# Minibinder variants against a Bifidobacterium histidine kinase domain

The target was a protein from Bifidobacterium aerophilum containing a subgroup 3 histidine kinase dimerisation and phosphoacceptor domain.

Target sequence: MPTTPVTLTAGVAAAMPSARELQIIRMLADGDPAGETAMLRDHFHGVAGRLEALGFATDVALSDSLPQRYDVEAVNVLRDLIDETGNNIAKHARPHADCAIRITLDDRQATLAALNRVRTGSGNFNGSLDFGTVLRTKAEHIRRIGGTLDHTVHGTTWTLSARLPLHS

The site was a mostly helical surface. Its hydrophobic center, made of Ile24, Ile25, Met27 and Leu28, was bordered by Arg20 and Glu21 and by Glu36, Met39, Val72, Asn76 and Arg79.

Starting binder sequence: SLPRPPRPGEVIVRVMAREVDPGGVATDYDLLFIVPREEADAFMAQSRRRLEKQKIQVIRIAVI

Structure prediction before any mutation:
């Protein structure tokens, strides 16, 4: 089912809203998949840039664009997941290690896949409360909108795989 | 005024903002949006981001 369109009204200060007021109303009310995709891409590359500044060799890619119909909540969840993925890499990866984050958008869903090598002796990655608590919260939110999030440690390699629908 | 009242499951979000042009002249905005309740938080967060990207100062965004 498509979401109900947002109906907008300028305040009552004048009999007719100004051209600039109408422009702002339209900007806030209308979907803008191209603009939102560009902001998401900028956010994603910002996270990658911070990891590179910390010394990681990052291999990041965001493919395609948001569909014409998308839920803003889903985009916000994806943005938060990108932040958390970067935070986990920065906190737990070996210095100067390779890491990769791949995001794909299509007509129905976003997928995120990440991997990196974890540092030894920095704490117990398998059962760290920090990993469990933060990722559990994100996984719950993702599940609430119909998605999935899985993460595992295999030897010294951490992987994360998430899928979230972009609209209901 | 709003073109219609909110339906069951909808809320009204008020957006108050200020824009200062290059000449220093400030314009205040006081806008109302009818939004599905389940989308209101996301709408408010997105609205803040879009206004800030346009260099428009957010004074307040709230459900009323």
């Amino acid at each position: 089912m498509p979401t109900t369109p947002v109906t907008l009204t300028a305040g009552v200060a004048a009999a007719m809203p100004s051209a600039r007021e109408l422009q702002i109303i339209r900007m806030l009310a209308d979907g803008d998949p191209a603009g939102e995709t560009a902001m998401l891409r900028d956010h994603f590359h910002g996270v990658a840039g911070r990891l590179e500044a910390l010394g990681f060799a990052t291999d990041v890619a965001l493919s395609d664009s948001l569909p014409q119909r998308y839920d803003v909540e889903a985009v916000n969840v994806l943005r938060d997941l990108i932040d958390e993925t970067g935070n986990n890499i920065a906190k737990h990866a070996r210095p100067h290690a390779d890491c990769a984050i791949r995001i794909t958008l299509d007509d129905r869903q976003a997928t995120l896949a990440a991997l990196n090598r974890v540092r030894t002796g920095s704490g117990n990655f398998n059962g760290s409360l920090d990993f469990g608590t933060v990722l559990r919260t994100k996984a719950e939110h993702i599940r609430r909108i119909g998605g999935t999030l899985d993460h595992t440690v295999h030897g010294t390699t951490w992987t994360l795989s998430a899928r979230l629908p972009l609209h209901s | 005024s709003l073109p219609r009242p909110p339906r069951p499951g909808e809320v009204i979000v008020r957006v108050m903002a200020r824009e200062v042009d290059p000449g220093g002249v400030a314009t205040d905005y006081d806008l109302l949006f009818i939004v599905p309740r389940e989308e209101a938080d996301a709408f408010m967060a997105q609205s803040r981001r879009r206004l800030e990207k346009q260099k428009i100062q957010v004074i307040r965004i709230a459900v009323i």

This 64-residue minibinder, the initial lead, covered the site with its first helix and residues from its first two strands. All structures and effects on binding described here were computed, not measured. Each variant was built on the current lead and compared with it, and mutations always refer to the binder.

## 1. F33H

Binder Phe33, on the second strand, packed against target Ile25 and Leu28. Replacing it with histidine was predicted to diminish binding. No reliable pose emerged, probably because the smaller, more polar ring was a poor partner for these aliphatic side chains.

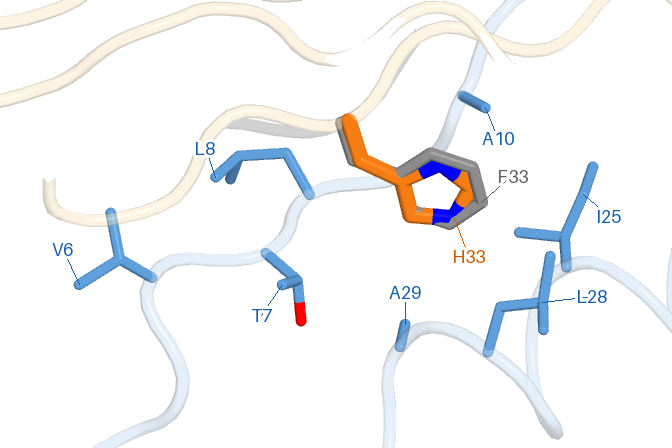
F33H near target Ile25, Leu28 and Ala29, with the old side chain gray, the new one orange and target residues blue. These views use one predicted model apiece and draw its polar contacts as dashes; only those that persist from model to model count as bonds in the text.

## 2. S1V + S47I + Q54I

The binder's N-terminal Ser1 grazed target Val12, while its helix residues Ser47 and Gln54 rested on Leu28 and Met27, respectively. The variant scored below the current lead and could not be placed with confidence. Added hydrophobicity was evidently not enough. Two β-branched residues may have fitted the helix poorly, but the mutations were not separated.

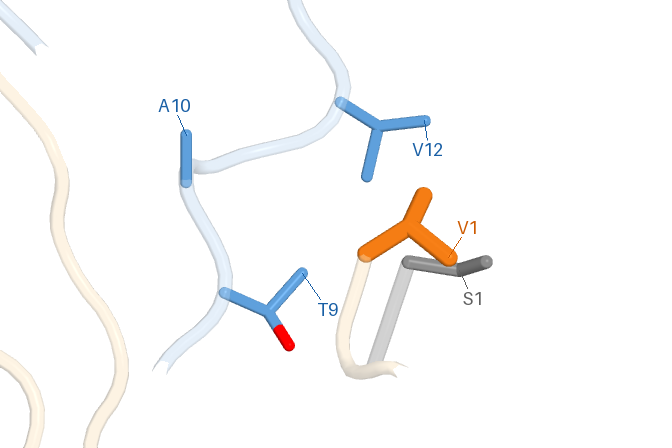
S1V with target Thr9, Ala10 and Val12.

## 3. R50I

Arg50, on the binder helix, packed against target Met27 and Leu28, hydrogen-bonded to the Met27 backbone and formed a salt bridge with Glu36. Predicted affinity rose with isoleucine, and R50I entered the current lead. Ile50 gave up the polar interactions, kept the packing and added target Gly31. A compact nonpolar side chain likely suited this patch better than a flexible, charged one that was costly to bury.

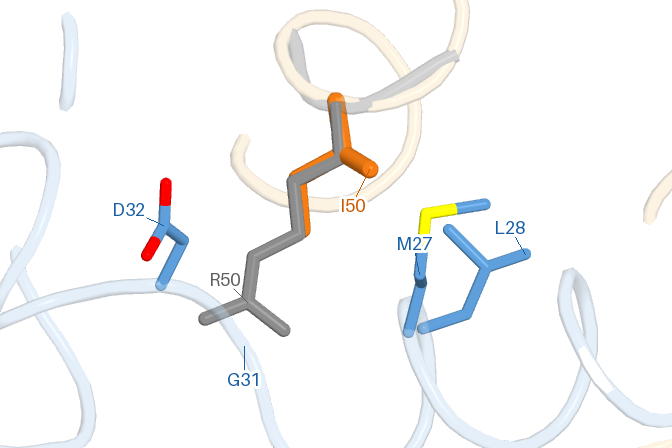
R50I with target Met27, Leu28, Gly31 and Asp32.

## 4. I34T + Q46D

Binder Ile34, on the second strand, only brushed target Pro5. In the current lead, the helix residue Gln46 hydrogen-bonded to the backbone of target Gln68 and packed on Tyr70. The calculation disfavored the pair and gave no dependable pose. Aspartate is shorter than glutamine and cannot donate a side-chain hydrogen bond, a plausible cause, although I34T may also have contributed.

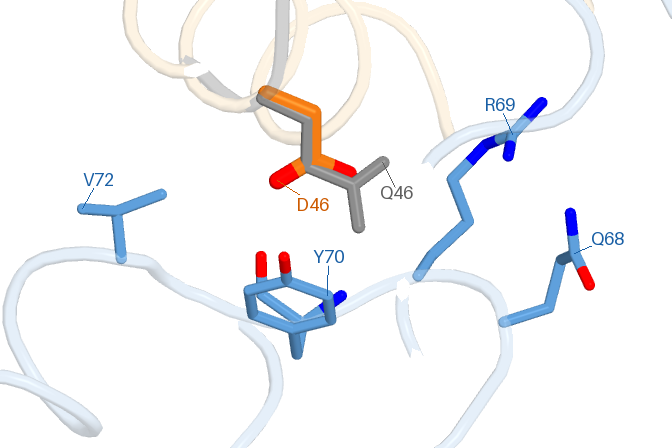
Q46D with target Gln68, Arg69, Tyr70 and Val72.

## 5. L31F + D41S + I50W

Binder Leu31, on the second strand, touched target Ile25, and Ile50 lay on Met27, Leu28 and Gly31. The binder's helix residue Asp41 had no consistent partner. The predicted effect was negative.

Phe31 spread across target Glu21, Ile24 and Ile25, Trp50 reached Ile24, Met27, Leu28 and Asp32, and Ser41 stayed free. Binder Gln46 picked up Val72, but Ser47 lost Leu28 and Gln54 lost Met27. The bulky rings may have propped the helix away from the hydrophobic center.

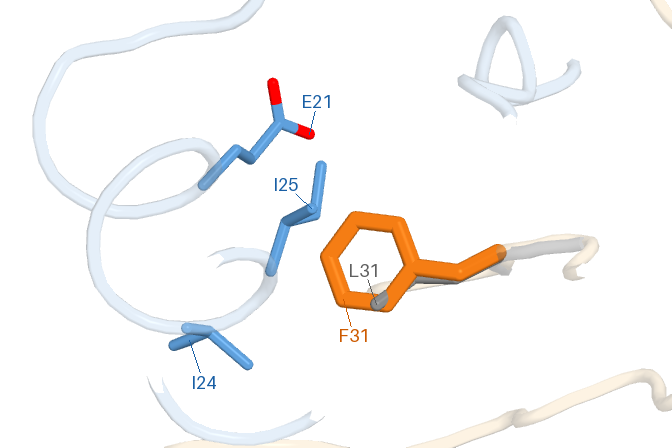
L31F with target Glu21, Ile24 and Ile25.

## 6. Q54K

Gln54, late in the binder helix, packed on target Met27. Lysine left predicted binding essentially unchanged and was not adopted. It made the same contact, suggesting that the methylene stretch common to both residues mattered more than the polar tip.

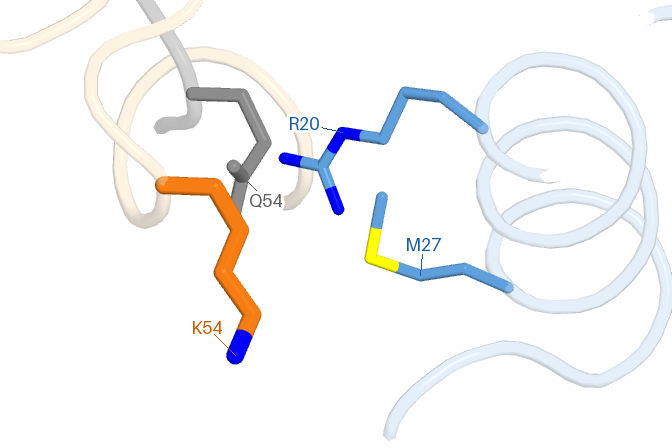
Q54K with target Arg20 and Met27.

## 7. L31K + I34V + I56K

Binder Leu31 packed on target Ile25, Ile34 skimmed Pro5, and Ile56, in the loop after the helix, covered Ile24. Predicted affinity fell sharply, and no credible pose was found. Putting lysines against the target's adjacent isoleucines seemed a likelier cause than the conservative I34V, though none was tested alone.

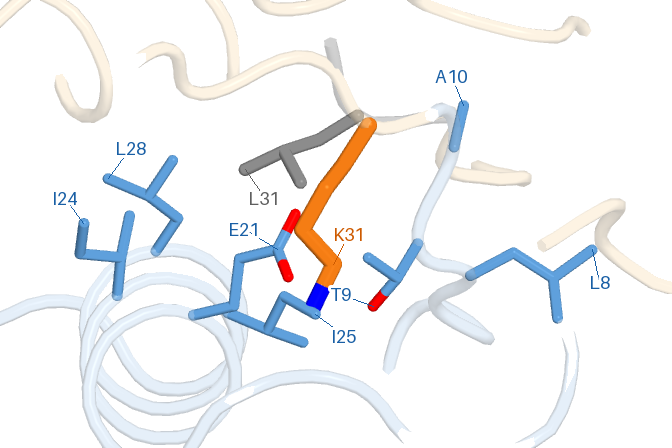
L31K with nearby target residues, including Glu21, Ile24, Ile25 and Leu28.

## 8. L32V

Binder Leu32, on the second strand, had only a glancing contact with target Leu8. The variant scored level with the current lead, which was retained. Val32 touched target Thr9 just as lightly, so trimming this side chain apparently removed little useful packing.

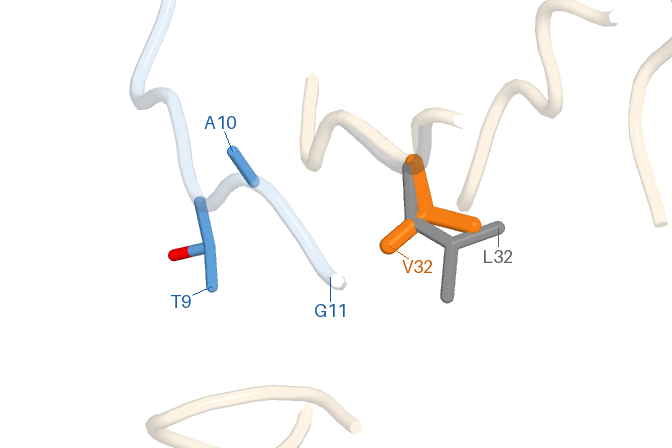
L32V with target Thr9, Ala10 and Gly11.

## 9. P3D

Pro3, in the binder's N-terminal loop, packed on target Leu8. The predicted effect of aspartate was neutral, and the mutation was not kept. Asp3 hardly reached Leu8, implying that this peripheral contact contributed little.

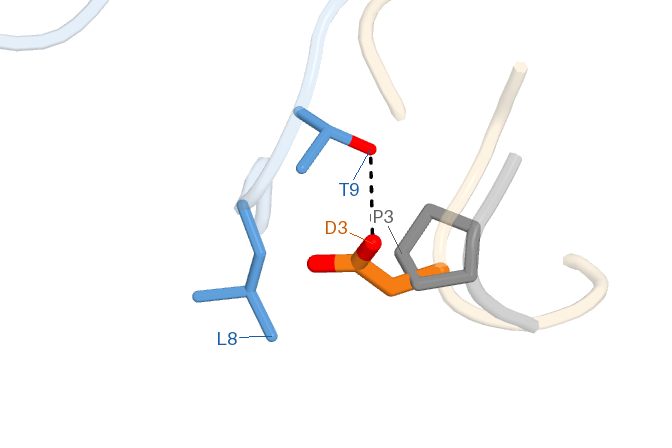
P3D with target Leu8 and Thr9.

## 10. S1P + E38S + Q46R

Binder Ser1 lay just within reach of target Thr9, and Glu38, on the binder helix, had no stable contact. Gln46 engaged the target's Gln68 backbone and Tyr70. The combination was predicted to boost binding greatly, and all three mutations joined the current lead.

Arg46 hydrogen-bonded to the backbone of target Leu28 and Ala29 and packed on Gly31, Tyr70 and Val72. Pro1 settled on target Ala10, while Ser38 remained uninvolved. Arginine is well suited to bonding with the exposed carbonyls at the end of a helix, which made Q46R an attractive explanation, but its share was not isolated.

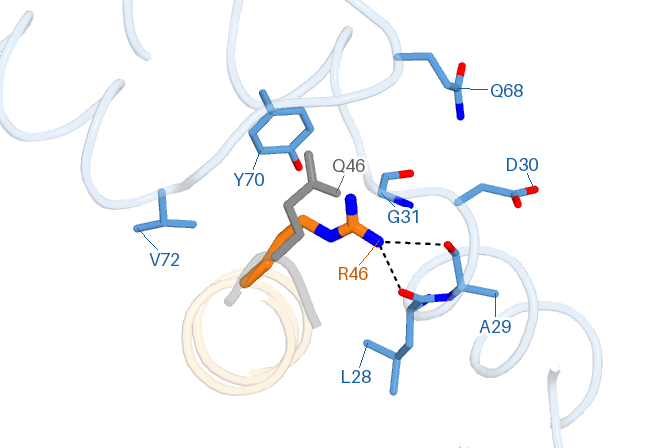
Q46R with target Leu28, Ala29, Gly31, Gln68, Tyr70 and Val72.

## 11. K53Y

Lys53, on the binder helix, formed a salt bridge with target Asp32 and packed on Met39. With tyrosine there, the design scored below the current lead.

Tyr53 lay over target Gly35, Ala38 and Met39. Binder Val15 gained Leu28 and Phe33 gained Ala29, while Arg49 left Val72 and came close to the like-charged target Arg79. In this background, the added packing apparently did not offset the lost salt bridge and the rearrangement around it.

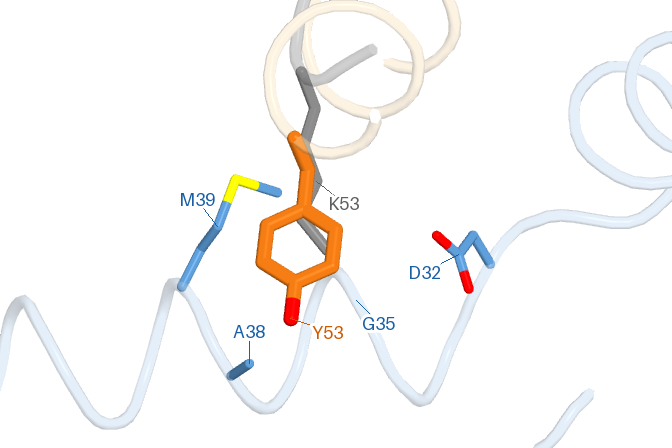
K53Y with target Asp32, Gly35, Ala38 and Met39.

## 12. F33I + R46W

Binder Phe33 covered target Ile25 and Leu28, and Arg46 bonded to the Leu28 and Ala29 backbone while packing on Gly31, Tyr70 and Val72. This pair was strongly disfavored by the calculation.

Ile33 left its hydrophobic partners for target Leu8. Trp46 kept the Leu28 bond and the Gly31 and Tyr70 contacts but lost Ala29 and Val72, and binder Arg49 lost its bond to Asn76. New contacts with the target's N-terminal segment and Arg20 did not compensate. Either mutation could have been responsible, since both disturbed central contacts.

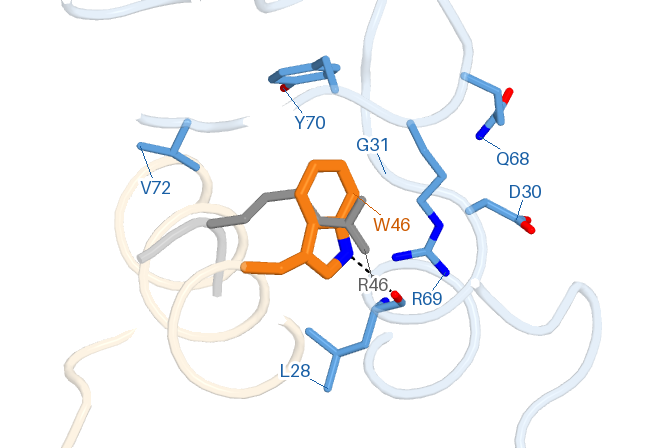
R46W with target Leu28, Gly31, Tyr70 and Val72.

## 13. R49I

Arg49, on the binder helix, formed a salt bridge with target Glu36, hydrogen-bonded to Asn76 and packed on Glu36 and Val72. Isoleucine was predicted to diminish binding severely.

Ile49 retained only Val72. Binder Arg46 also lost its bond to Ala29 and Leu31 lost Glu21, despite some new peripheral contacts. The exchange that had helped at neighboring position 50 thus hurt here, probably because position 49 faced polar partners that called for a long, hydrogen-bonding side chain.

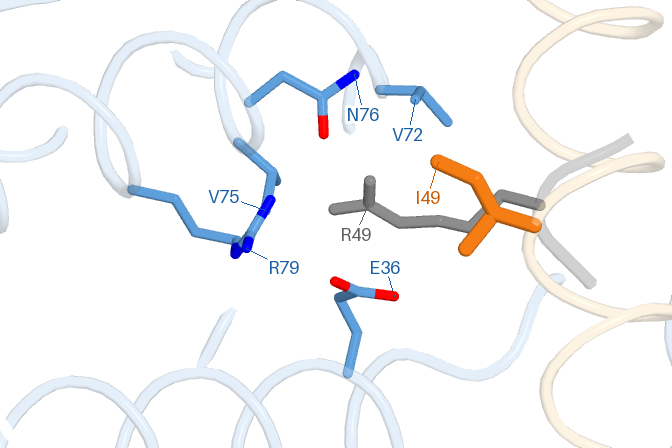
R49I with target Glu36, Val72, Asn76 and Arg79.

## 14. L32D + R46Q

Binder Leu32 was now in marginal contact with target Thr7, while Arg46 linked the Leu28 and Ala29 backbone to Gly31, Tyr70 and Val72. The predicted effect was large and negative.

The binder's new Asp32 packed on target Thr9, and Gln46 touched only Val72. Binder Ala42 gained Val72 and Arg49 traded it for Met39, while Lys53 lost its salt bridge to target Asp32. The result was consistent with an important role for Arg46, although an aspartate could also have destabilized the strand.

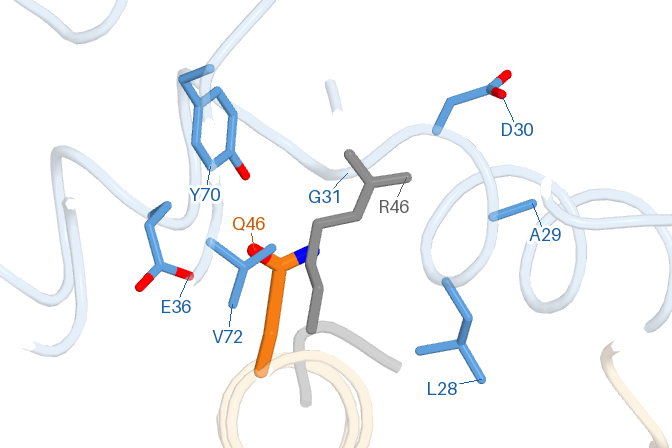
R46Q with target Leu28, Ala29, Gly31, Tyr70 and Val72.

## 15. L32M + A45G

Both original binder residues made only faint contacts, Leu32 with target Thr7 and the helix residue Ala45 with Val72. The variant scored far below the current lead.

Met32 formed a backbone-to-backbone hydrogen bond with target Gly11, and Gly45 still grazed Val72. The more telling change was at binder Arg46, which lost its bonds to Leu28 and Ala29 and its packing on Gly31. Glycine may have loosened the helix beside it, or the new backbone pairing may have pulled it out of place.

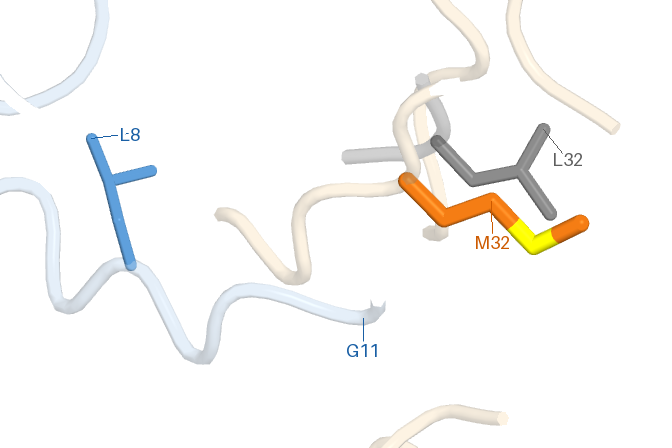
L32M with target Leu8 and Gly11.

## 16. E19Q

Glu19, on the binder's first strand, formed a salt bridge with target Arg20. Predicted affinity fell steeply with glutamine.

Gln19 still hydrogen-bonded to Arg20, but the pose shifted. Binder Leu31 exchanged Glu21 for Ile24, Arg49 lost Val72, and Leu2 and Tyr29 gained Ala10 and Arg20, respectively. Because the two side chains are nearly identical in shape, the negative charge was probably what helped hold the binder in position.

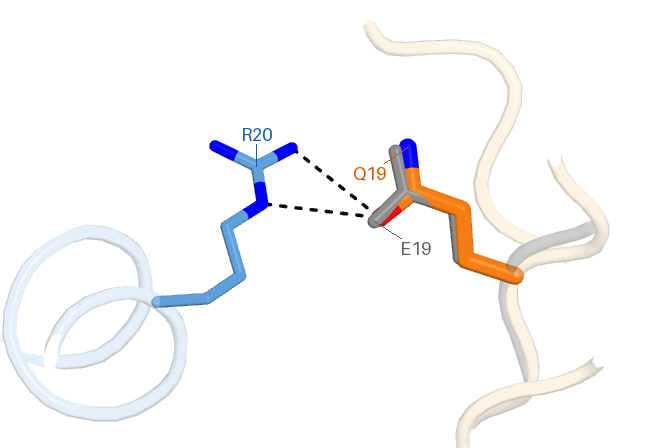
E19Q with target Arg20.

## 17. L31V + K53Y

Binder Leu31 packed on target Glu21 and Ile25, while Lys53 paired with target Asp32 and touched Met39. The calculation favored the variant, and both mutations passed into the current lead.

Val31 touched only Ile25, and Tyr53 again covered Gly35, Ala38 and Met39. Binder Phe33 gained Ala29, and binder Glu39 and Ala42 reached Val72, while Arg46 lost Gly31 and Arg49 lost Val72. Since K53Y alone had been disfavored, L31V made the difference in the presence of tyrosine. The smaller residue may have let the binder seat differently, but its effect alongside Lys53 remained unknown.

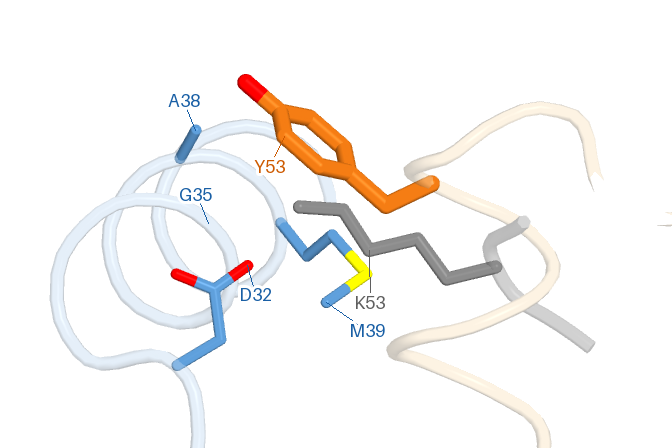
K53Y with target Asp32, Gly35, Ala38 and Met39.

## 18. D30E + I34E + R49E

Binder Asp30 and Ile34, both on the second strand, had no lasting target contacts in the current lead. Arg49 bonded to target Glu36 and Asn76 and packed on Met39 and the like-charged Arg79. The three glutamates were predicted to diminish binding markedly.

The pose moved, and Glu49 found no regular partner despite the prospect of pairing with Arg79. Glu30 brushed target Glu21, and Glu34 and Leu32 made backbone bonds to target Val6 and Leu8, while the binder helix lost contacts with Val72 and Glu73. Repulsion between Glu49 and target Glu36 was a plausible cause, though the strand mutations may have shared in it.

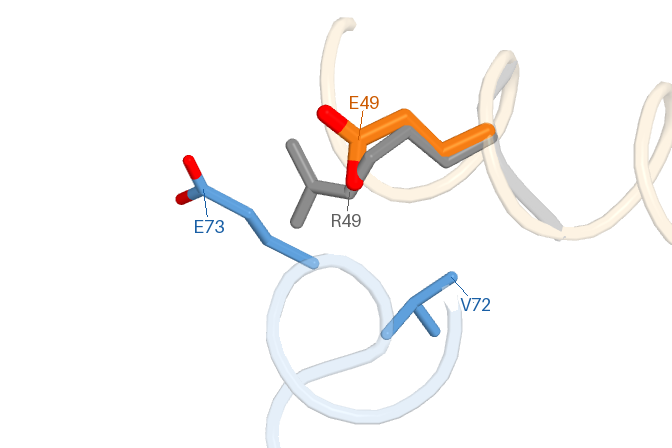
R49E with target Val72 and Glu73.

## The final design and the target's preferences

The best design was variant 17, carrying S1P + L31V + E38S + Q46R + R50I + K53Y. It scored far above the starting binder and had a confidently predicted interface.

Final binder sequence: PLPRPPRPGEVIVRVMAREVDPGGVATDYDVLFIVPRSEADAFMARSRRILEYQKIQVIRIAVI

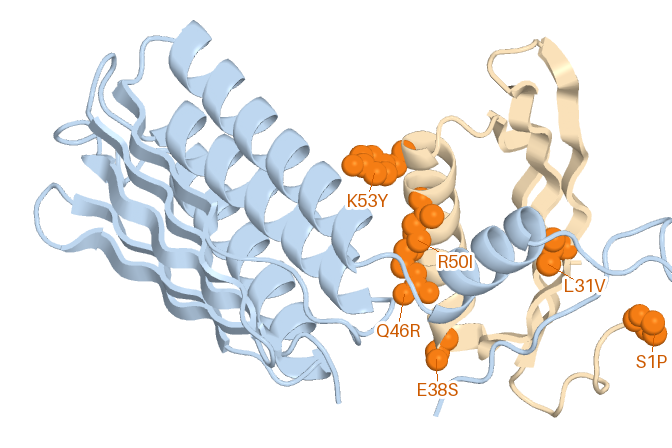
The final complex, with the target pale blue, the binder pale orange and side chains differing from the start shown as orange spheres.

The predictions favored nonpolar cover over the target's hydrophobic center. Binder Phe33 and Ile50 had the most direct support, lying on Ile25 and Leu28 and on Met27 and Leu28, respectively. Binder Tyr29, Val31, Phe43, Leu51 and Ile56 completed that cover. Tyrosine at 53, over target Gly35, Ala38 and Met39, was favored only together with valine at 31.

Around this center, the calculations preferred specific charged residues: glutamate at binder position 19 for target Arg20, and arginine at 49 for Glu36 and Asn76. Arginine at 46, bonded to the Leu28 and Ala29 backbone, also appeared important, although it was only ever changed alongside other residues. There was room for aspartate at 3, valine at 32 and lysine at 54.

The predictions argued against removing the charge at 19 or 49 and against histidine at 33. On the weaker evidence of combined mutations, they also disfavored lysines against the hydrophobic center, bulky aromatics at 31 and 50, and glycine beside Arg46. Extra contacts with the target's N-terminal segment did not rescue predicted binding when the central interactions were disturbed.